The starting design is a helical minibinder of 89 residues, aimed at a bacterial cysteine-rich protein of the CPCC family.

Target: MGSGRRRRRGRRVSCPCCRHRTLAKRGDYVICPVCFWEDDGSDDLDRVGGPNGDLTLAQARRNYAALGACEEEFRHAVREPHPAERRGTWTRLDQ

Starting design: MSKKEKEKKKERILAAAVQEMIDIAKEEFEDIMEILEKMKDKKMKEKIIEFVKEIFKKVIEFLEEMLKHIHGHPKLKELLEAFKKEVNQ

Predicted complex (target, then binder):
């Protein structure tokens, strides 16, 4: 059963950093509200030089697991995932 | 961290806030319009719809002003323009 507050969002796909279903689609340079990773569509763990600068996806995932955000500077700005966004076994497995 | 890096991080925080406000405003507008379309009094329905559209046009103007301070997130302008078209239709 979907959340009534979120019924208009349609299907969401997983953010590659936090794995919560926060993105309308991959590759739109949207900022995930739960971890603040900016998604350019790359799944490359070691890529640098995109919208996230020198932060790699591998490091961002470790930061999310440890801090609750893709970088320490965003810890106070992120929010918890809404119930409808919580679908990722990734978070449980990668801790 | 350099001053330029700190400013970029502050801009991402502002951009994420604007992004969330656009999403929330769109959801609320659509919910309100869905409720209003069920009204049986056509004259009252049309008056309230017009008033609601004027309110959301002002919300959009506010968000457009915030976007003037955000330089690195062109998707936000695209999202807001799509919502603006929805309100104006």
């Amino acid at each position: 059963m979907g959340s009534g507050r979120r019924r208009r969002r349609g299907r969401r796909v997983s953010c590659p950093c936090c794995r919560h279903r926060t993105l309308a689609k991959r590759g739109d340079y949207v900022i995930c509200p739960v971890c603040f990773w900016e998604d350019d569509g790359s799944d490359d763990l070691d890529r640098v030089g995109g919208p996230n600068g020198d932060l790699t996806l591998a490091q961002a995932r470790r930061n999310y697991a440890a801090l609750g955000a893709c970088e320490e500077e965003f810890r106070h700005a992120v929010r918890e995932p809404h119930p409808a966004e919580r679908r990722g076994t990734w978070t449980r497995l990668d801790q | 961290m350099s001053k330029k890096e700190k400013e970029k991080k502050k801009e991402r925080i502002l951009a994420a806030a604007v992004q969330e406000m656009i999403d929330i405003a769109k959801e609320e507008f659509e919910d309100i319009m869905e409720i209003l379309e069920k009204m049986k009094d056509k004259k009252m329905k049309e008056k309230i719809i017009e008033f609601v559209k004027e309110i959301f046009k002002k919300v959009i103007e506010f968000l457009e002003e915030m976007l003037k301070h955000i330089h690195g997130h062109p998707k936000l302008k695209e999202l807001l323009e799509a919502f603006k078209k929805e309100v104006n239709q």

The binder's first helix lies across target Ile31, Pro33, Phe36 and Phe74, with acidic residues farther along it facing an arginine-rich stretch. A loop and the third helix add contacts near target Ile31 and Asp28. All structures and binding outcomes here are computational estimates, with nothing measured. Each trial alters the working design, the best so far. Edited residues are the binder's, and their partners are the target's.

Trial 1. What follows from arginine 12 to phenylalanine, glutamine 19 to leucine, glutamate 20 to glutamine and glutamate 27 to aspartate? Arg12 rests on Ile31, Phe36 and Phe74 and bonds to Glu38, Asn52 and the target backbone. Gln19 hydrogen-bonds to Ile31's backbone, Glu20 pairs with Arg79, and Glu27 with Arg6.

Prediction: Computed binding falls sharply, and no reliable pose emerges. Phenylalanine and leucine cannot make the side-chain hydrogen bonds they replace, which may contribute.

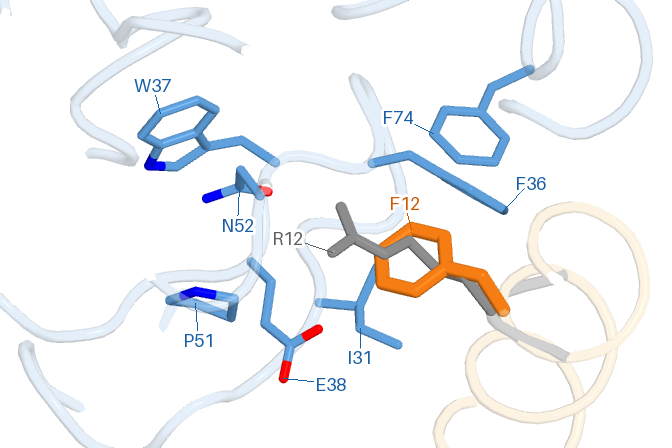
Arginine 12 to phenylalanine, overlaid on the working pose near target Ile31, Phe36 and Glu38, with the old side chain gray, the new orange and the target blue. In every panel, a dashed line is a polar contact in that particular model; the text goes by what most predictions agree on, which may be fewer bonds.

Trial 2. How do lysine 4 to alanine, glutamate 27 to aspartate, isoleucine 49 to threonine and phenylalanine 51 to methionine fare? Only Glu27 has a steady partner, Arg6.

Prediction: The calculation is essentially indifferent. The shorter Asp27 only grazes Arg8, suggesting that the Arg6 salt bridge is dispensable. The design stays as it was.

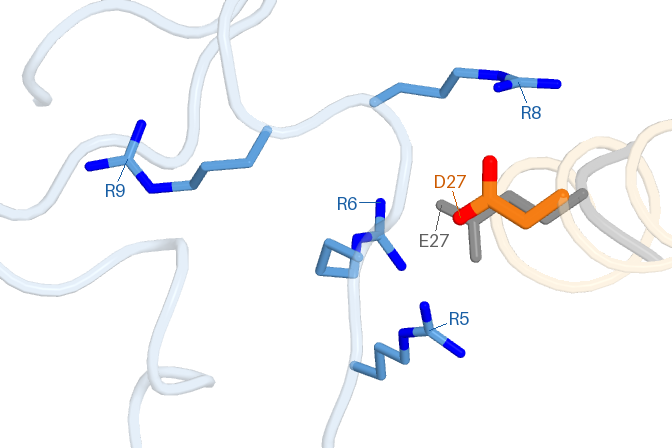
Glutamate 27 to aspartate, beside target Arg6 and Arg8.

Trial 3. What about isoleucine 13 to asparagine, alanine 16 to tyrosine, glutamate 27 to tyrosine and lysine 75 to arginine? Ile13 sits against Phe36, Phe74 and Ala77, and Ala16 against Ile31 and Phe36. Glu27 pairs with Arg6, and Lys75 with Asp28.

Prediction: The set is strongly disfavored, leaving the pose uncertain. Polarity at 13 and bulk at 16 could each disrupt the hydrophobic contact.

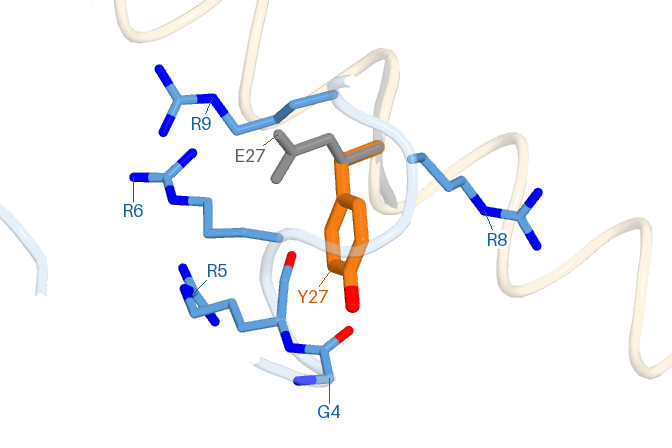
Glutamate 27 to tyrosine, overlaid near target Arg5, Arg6 and Arg8.

Trial 4. What happens with glutamate 27 to aspartate and histidine 73 to arginine? Glu27 pairs with Arg6, while His73 leans on Ile31.

Prediction: Computed binding holds level, and neither edit is kept. Arg73 reaches Glu38 and binder Lys9 gains a salt bridge to Glu73, while Asp27 merely brushes Arg7 and Arg8. Gains and losses may cancel.

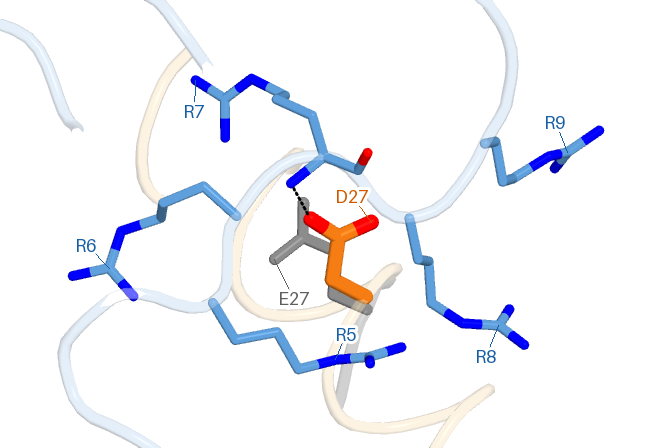
Glutamate 27 to aspartate, among target Arg6, Arg7 and Arg8.

Trial 5. What comes of arginine 12 to tyrosine, isoleucine 13 to leucine, alanine 15 to glutamate and aspartate 31 to serine? Arg12 and Ile13 cover Phe36 and Phe74, Ala15 grazes Ile31, and Asp31 pairs with Arg8.

Prediction: Computed binding drops steeply, with no dependable pose. Both aromatic replacements at 12 have accompanied this result, hinting that a flexible cation suits the site, though neither was tried alone.

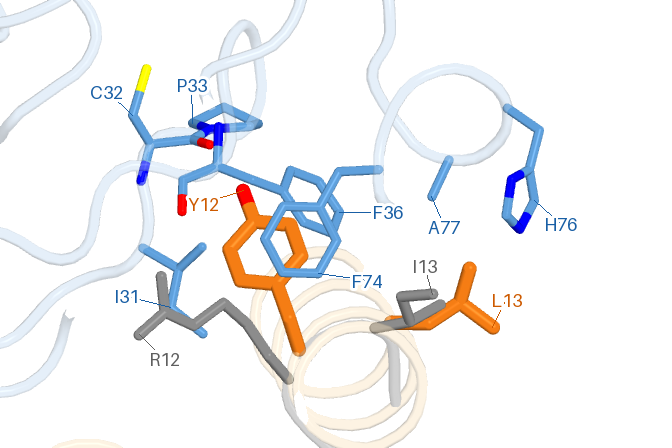
Arginine 12 to tyrosine and isoleucine 13 to leucine, overlaid near target Ile31, Phe36 and Phe74.

Trial 6. How does the calculation treat lysine 9 to glutamate, glutamine 19 to asparagine, glutamate 46 to lysine and glutamate 78 to tyrosine? Lys9 pairs with Glu71 and lies against Glu73 and Phe74. Gln19 bonds to Ile31's backbone, and the others lack steady partners.

Prediction: It strongly disfavors them and cannot place the binder confidently. Glu9 would probably repel the target's glutamates, and Asn19 may be too short for the backbone bond.

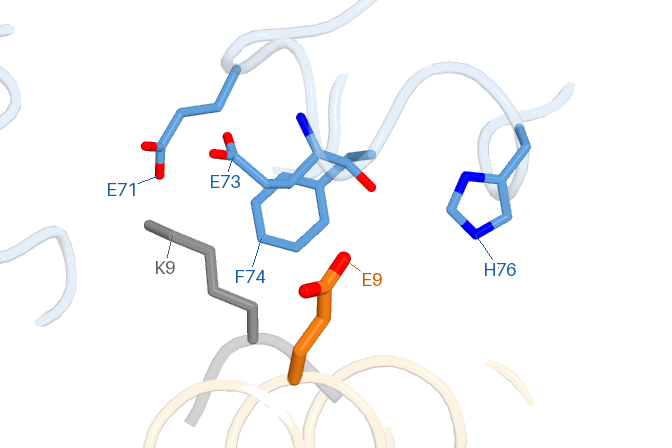
Lysine 9 to glutamate, overlaid near target Glu71, Glu73 and Phe74.

Trial 7. What results from glutamine 19 to arginine, glutamate 27 to glutamine, aspartate 31 to serine and histidine 73 to tryptophan? Gln19 and His73 contact Ile31, while Glu27 and Asp31 pair with Arg6 and Arg8.

Prediction: Computed binding goes far down, and the pose is unresolved. Removing acids and adding arginine plausibly suits this basic target surface poorly.

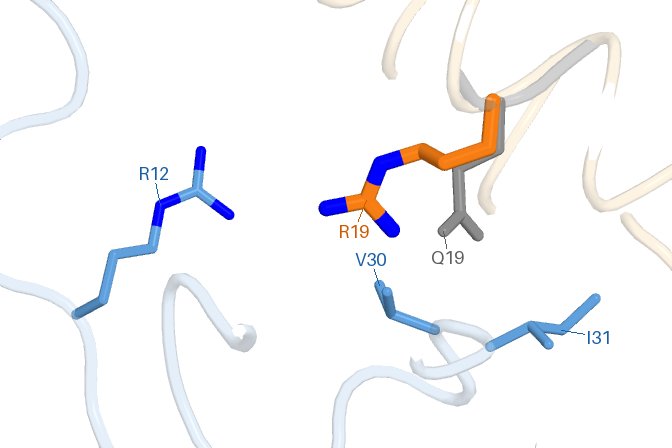
Glutamine 19 to arginine, overlaid near target Arg12, Val30 and Ile31.

Trial 8. What of lysine 9 to asparagine, glutamate 27 to aspartate, glutamate 30 to aspartate and lysine 75 to arginine? The old residues' partners include Glu71, Arg6, Arg8 and Asp28, respectively.

Prediction: The combination is disfavored. Asp30 and Arg75 keep their partners, while Asn9 hydrogen-bonds to Glu73 but loses the Glu71 salt bridge. That lost charge is a likely cause, though binder Glu20 also slips off Pro33.

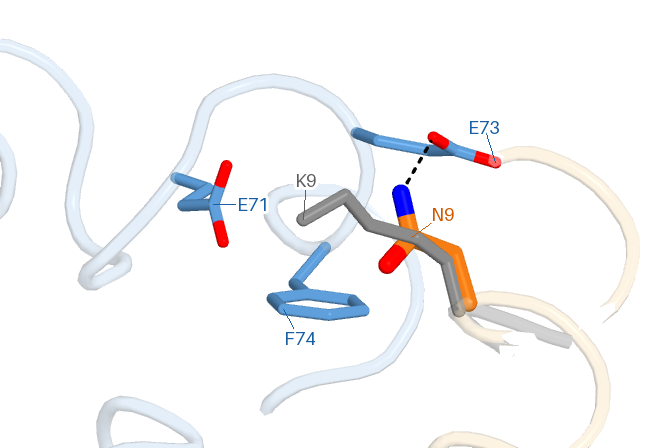
Lysine 9 to asparagine, beside target Glu71, Glu73 and Phe74.

Trial 9. What follows from arginine 12 to lysine and isoleucine 24 to asparagine? Arg12 spans the hydrophobic patch and bonds to Glu38, Asn52 and the backbone of Phe36 and Pro51. Ile24 has no steady partner.

Prediction: Computed binding goes up, and both edits enter the working design. Lys12 gives up Glu38 and Pro51 but retains Ile31, Phe74, Asn52 and the Phe36 backbone bond. Asn24 bonds to Arg5, and binder Gln19 settles against Val30 and Ile31. The slimmer lysine may let the helix seat better, but either edit could be responsible.

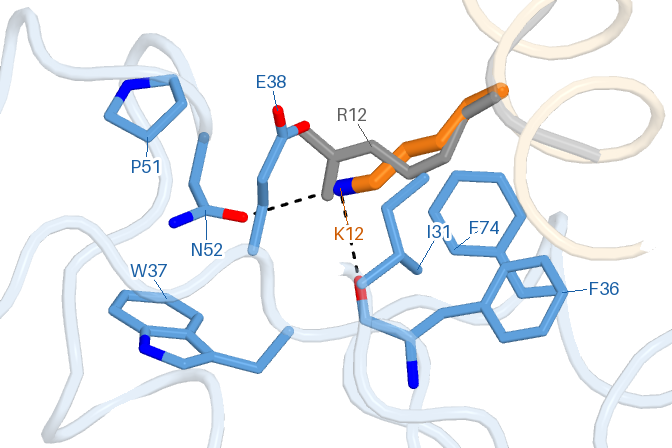
Arginine 12 to lysine, among target Ile31, Phe36, Glu38, Asn52 and Phe74.

Trial 10. Do isoleucine 35 to aspartate and glutamate 81 to aspartate matter? Neither old residue steadily touches the target.

Prediction: Computed binding scarcely moves, so neither is adopted. Both aspartates remain clear of the target. Binder Asp31 gains Arg5 as Glu27 leaves Arg8, perhaps an even exchange.

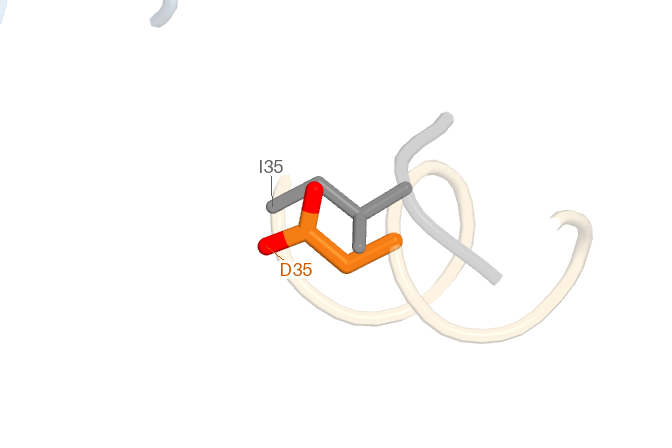
Isoleucine 35 to aspartate, with no target residue close enough to draw.

Trial 11. What about glutamate 28 to isoleucine and glutamate 30 to aspartate? Glu28 skims target Met1, and Glu30 holds Arg8 through packing, a backbone hydrogen bond and a salt bridge.

Prediction: The calculation shows no real preference, and the working design stands. Ile28 finds no partner, and Asp30 stays against Arg8 without the salt bridge, which apparently counts for little.

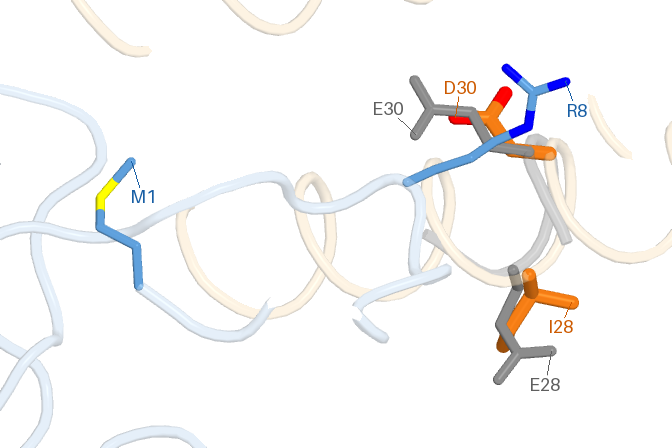
Glutamate 30 to aspartate and glutamate 28 to isoleucine, with target Met1 and Arg8.

Trial 12. How do alanine 16 to serine, glutamate 20 to lysine, glutamate 27 to aspartate and aspartate 31 to glutamate fare? Ala16 touches Ile31 and Phe36, and Glu20 touches Pro33 and Arg79. Glu27 now pairs with Arg5, and Asp31 with Arg7 and Arg8.

Prediction: Computed binding goes down. Ser16 preserves its packing, but Lys20 and Glu31 disengage and Asp27 barely reaches the target. Reversing the charge opposite target Arg79 is a plausible contributor.

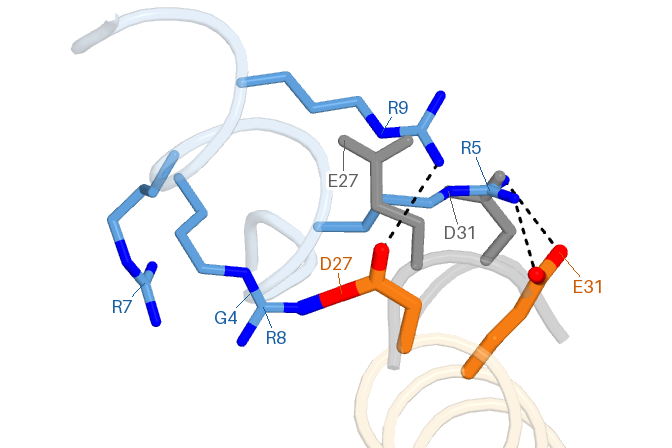
Glutamate 27 to aspartate and aspartate 31 to glutamate, near target Arg5, Arg7 and Arg8.

Trial 13. What comes of glutamine 19 to leucine, glutamate 20 to asparagine, aspartate 23 to glutamine and glutamate 27 to arginine? Gln19 contacts Val30 and Ile31, and the acids pair with target Arg79, Arg12 and Arg5, respectively.

Prediction: These edits are heavily disfavored. The binder shifts, Leu19 retains only Val30, and those salt bridges disappear. Losing the backbone bond along with so much negative charge probably loosens the helix.

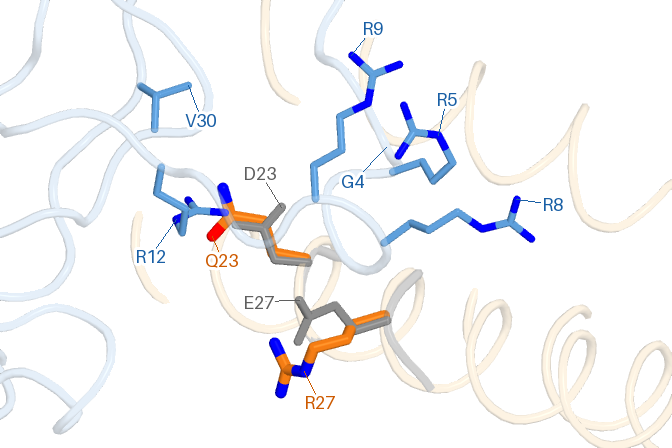
Glutamate 27 to arginine and aspartate 23 to glutamine, near target Arg5, Arg8 and Arg12.

Trial 14. What happens with aspartate 23 to alanine, isoleucine 35 to aspartate, lysine 43 to serine and leucine 79 to arginine? Only Asp23 has a steady partner, target Arg12.

Prediction: The calculation favors the set, and all four edits are carried forward. Ala23 and Ser43 make no lasting contact, and Asp35 grazes Arg7. The new Arg79 engages both the side chain and backbone of target Asp28, which may outweigh the salt bridge lost at 23.

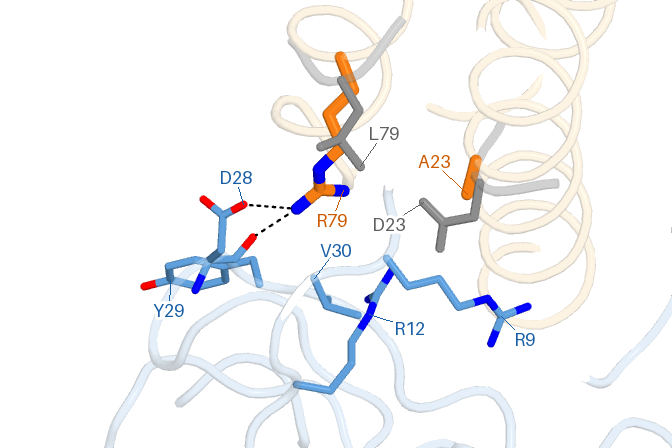
Leucine 79 to arginine and aspartate 23 to alanine, near target Arg12, Asp28 and Tyr29.

Trial 15. What results from isoleucine 22 to methionine, glutamate 27 to aspartate, aspartate 41 to serine and histidine 73 to arginine? His73 now hydrogen-bonds to Glu38, Glu27 skims Arg5, Arg7 and Arg9, and the others have no steady partner.

Prediction: Computed binding rises, and the working design takes all four. Arg73 forms a salt bridge with Glu38, Asp27 brushes Arg9, and Met22 and Ser41 stay clear. The edits at 27 and 73 were neutral in trial 4, when binder Arg12 already paired with Glu38. Arg73 may be more useful with that partner free, though the other edits could also contribute.

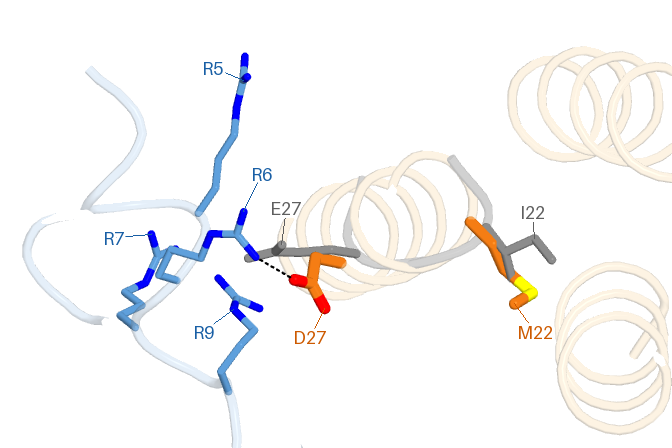
Glutamate 27 to aspartate and isoleucine 22 to methionine, with target Arg5, Arg7 and Arg9.

Trial 16. What of aspartate 27 to glutamate and arginine 79 to leucine? Asp27 brushes Arg9, and binder Arg79 bonds to Asp28's backbone.

Prediction: This pair is disfavored by the calculation. Glu27 gains a salt bridge to Arg9, but Leu79 has no partner. Since exchanging the acids at 27 accompanied little change in trials 2 and 4, losing the arginine is the likelier cause.

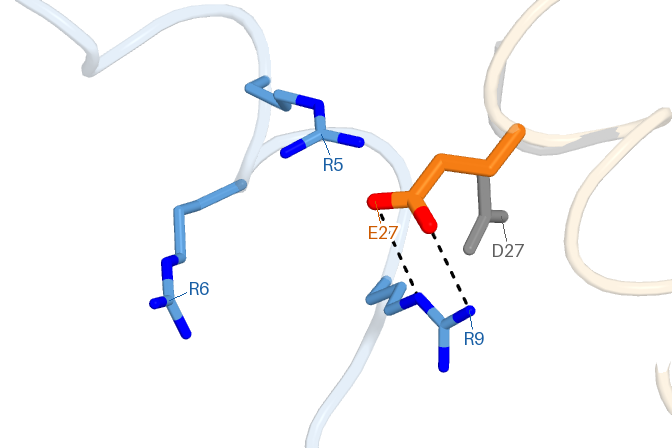
Aspartate 27 to glutamate, beside target Arg5, Arg6 and Arg9.

Trial 17. How do methionine 1 to lysine, isoleucine 13 to glutamate, aspartate 27 to arginine and glutamate 30 to leucine fare? Met1 rests on Glu73, and Ile13 on Phe36, Phe74 and Ala77. Asp27 brushes Arg9, and Glu30 pairs with Arg8.

Prediction: Computed binding plunges, and no trustworthy pose remains. Burying a charge against phenylalanines is probably costly, and Arg27 would face like charges.

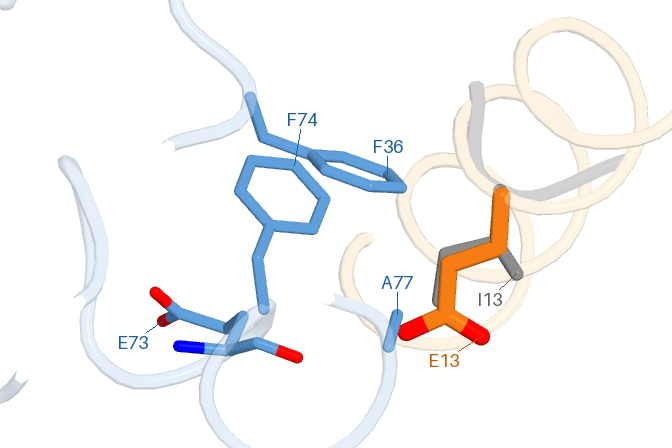
Isoleucine 13 to glutamate, overlaid near target Phe36, Phe74 and Ala77.

Trial 18. What follows from glutamate 20 to asparagine, asparagine 24 to histidine, aspartate 27 to glutamate and lysine 75 to asparagine? Glu20 pairs with target Arg79 and Lys75 with Asp28. Asp27 brushes Arg9, and Asn24 now lacks a steady partner.

Prediction: Computed binding declines. Asn20 only grazes Pro33, Asn75 rests on Tyr29, His24 stays free and Glu27 skims Arg12. The salt bridges lost at 20 and 75 are the likely explanation.

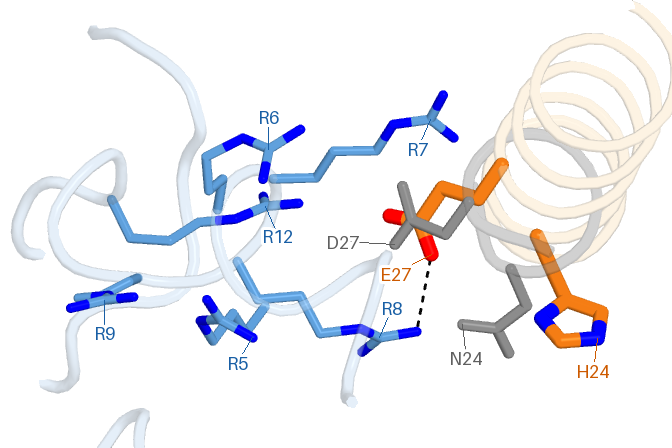
Aspartate 27 to glutamate and asparagine 24 to histidine, near target Arg5, Arg9 and Arg12.

Trial 19. What about alanine 16 to isoleucine and arginine 79 to glutamine? Ala16 fits against Ile31 and Phe36, and binder Arg79 bonds to Asp28's backbone.

Prediction: The calculation strongly disfavors the pair. Gln79 loses its hold, and although Ile16 adds contact with Pro33, binder Ile13 leaves Phe36 and Gln19 no longer packs against Ile31. The larger side chain seems to prop the helix away from the target.

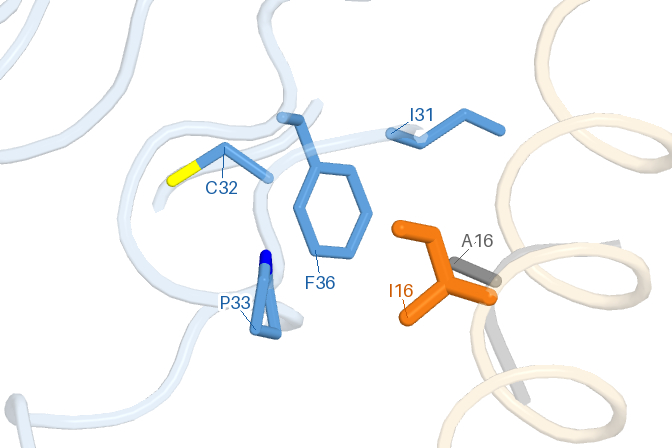
Alanine 16 to isoleucine, beside target Ile31, Pro33 and Phe36.

The best design combines the edits of trials 9, 14 and 15. It has a confidently modelled interface and is strongly favored over the start.

Final design: MSKKEKEKKKEKILAAAVQEMMANAKDEFEDIMEDLEKMKSKSMKEKIIEFVKEIFKKVIEFLEEMLKHIHGRPKLKERLEAFKKEVNQ

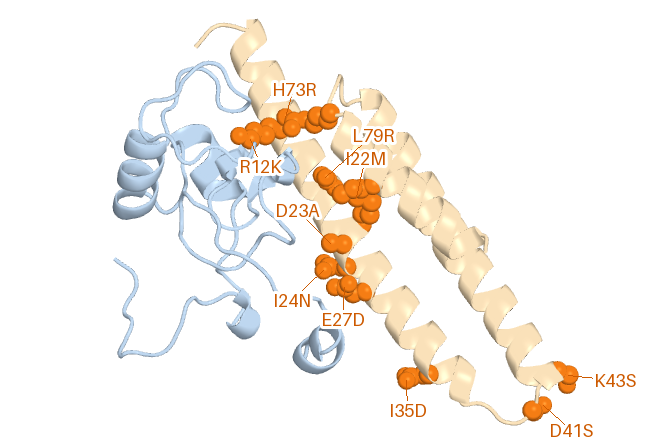
The final complex, with the target pale blue, the binder pale orange and side chains that differ from the start as orange spheres.

Because edits came in groups, preferences at single positions are inferences. The predictions favor a helix seated closely on target Ile31, Phe36 and Phe74, with hydrophobic isoleucine at binder position 13 and small alanine at 16. Lysine at 12 and glutamine at 19 supply both packing and hydrogen bonds to the target backbone.

Around that core, they favor complementary charges: binder Lys9 opposite target Glu71, Glu20 opposite target Arg79, Arg73 opposite Glu38, and Lys75 and Arg79 beside Asp28. Binder Glu30 and Glu34 meet target Arg8, although individual salt bridges to that arginine-rich stretch often seem expendable. The changes to avoid, on these predictions, are aromatics at 12, polar residues at 13, bulk at 16, replacement of Gln19, loss of charge at 9, 20 or 79, and positive charge facing the target's arginines.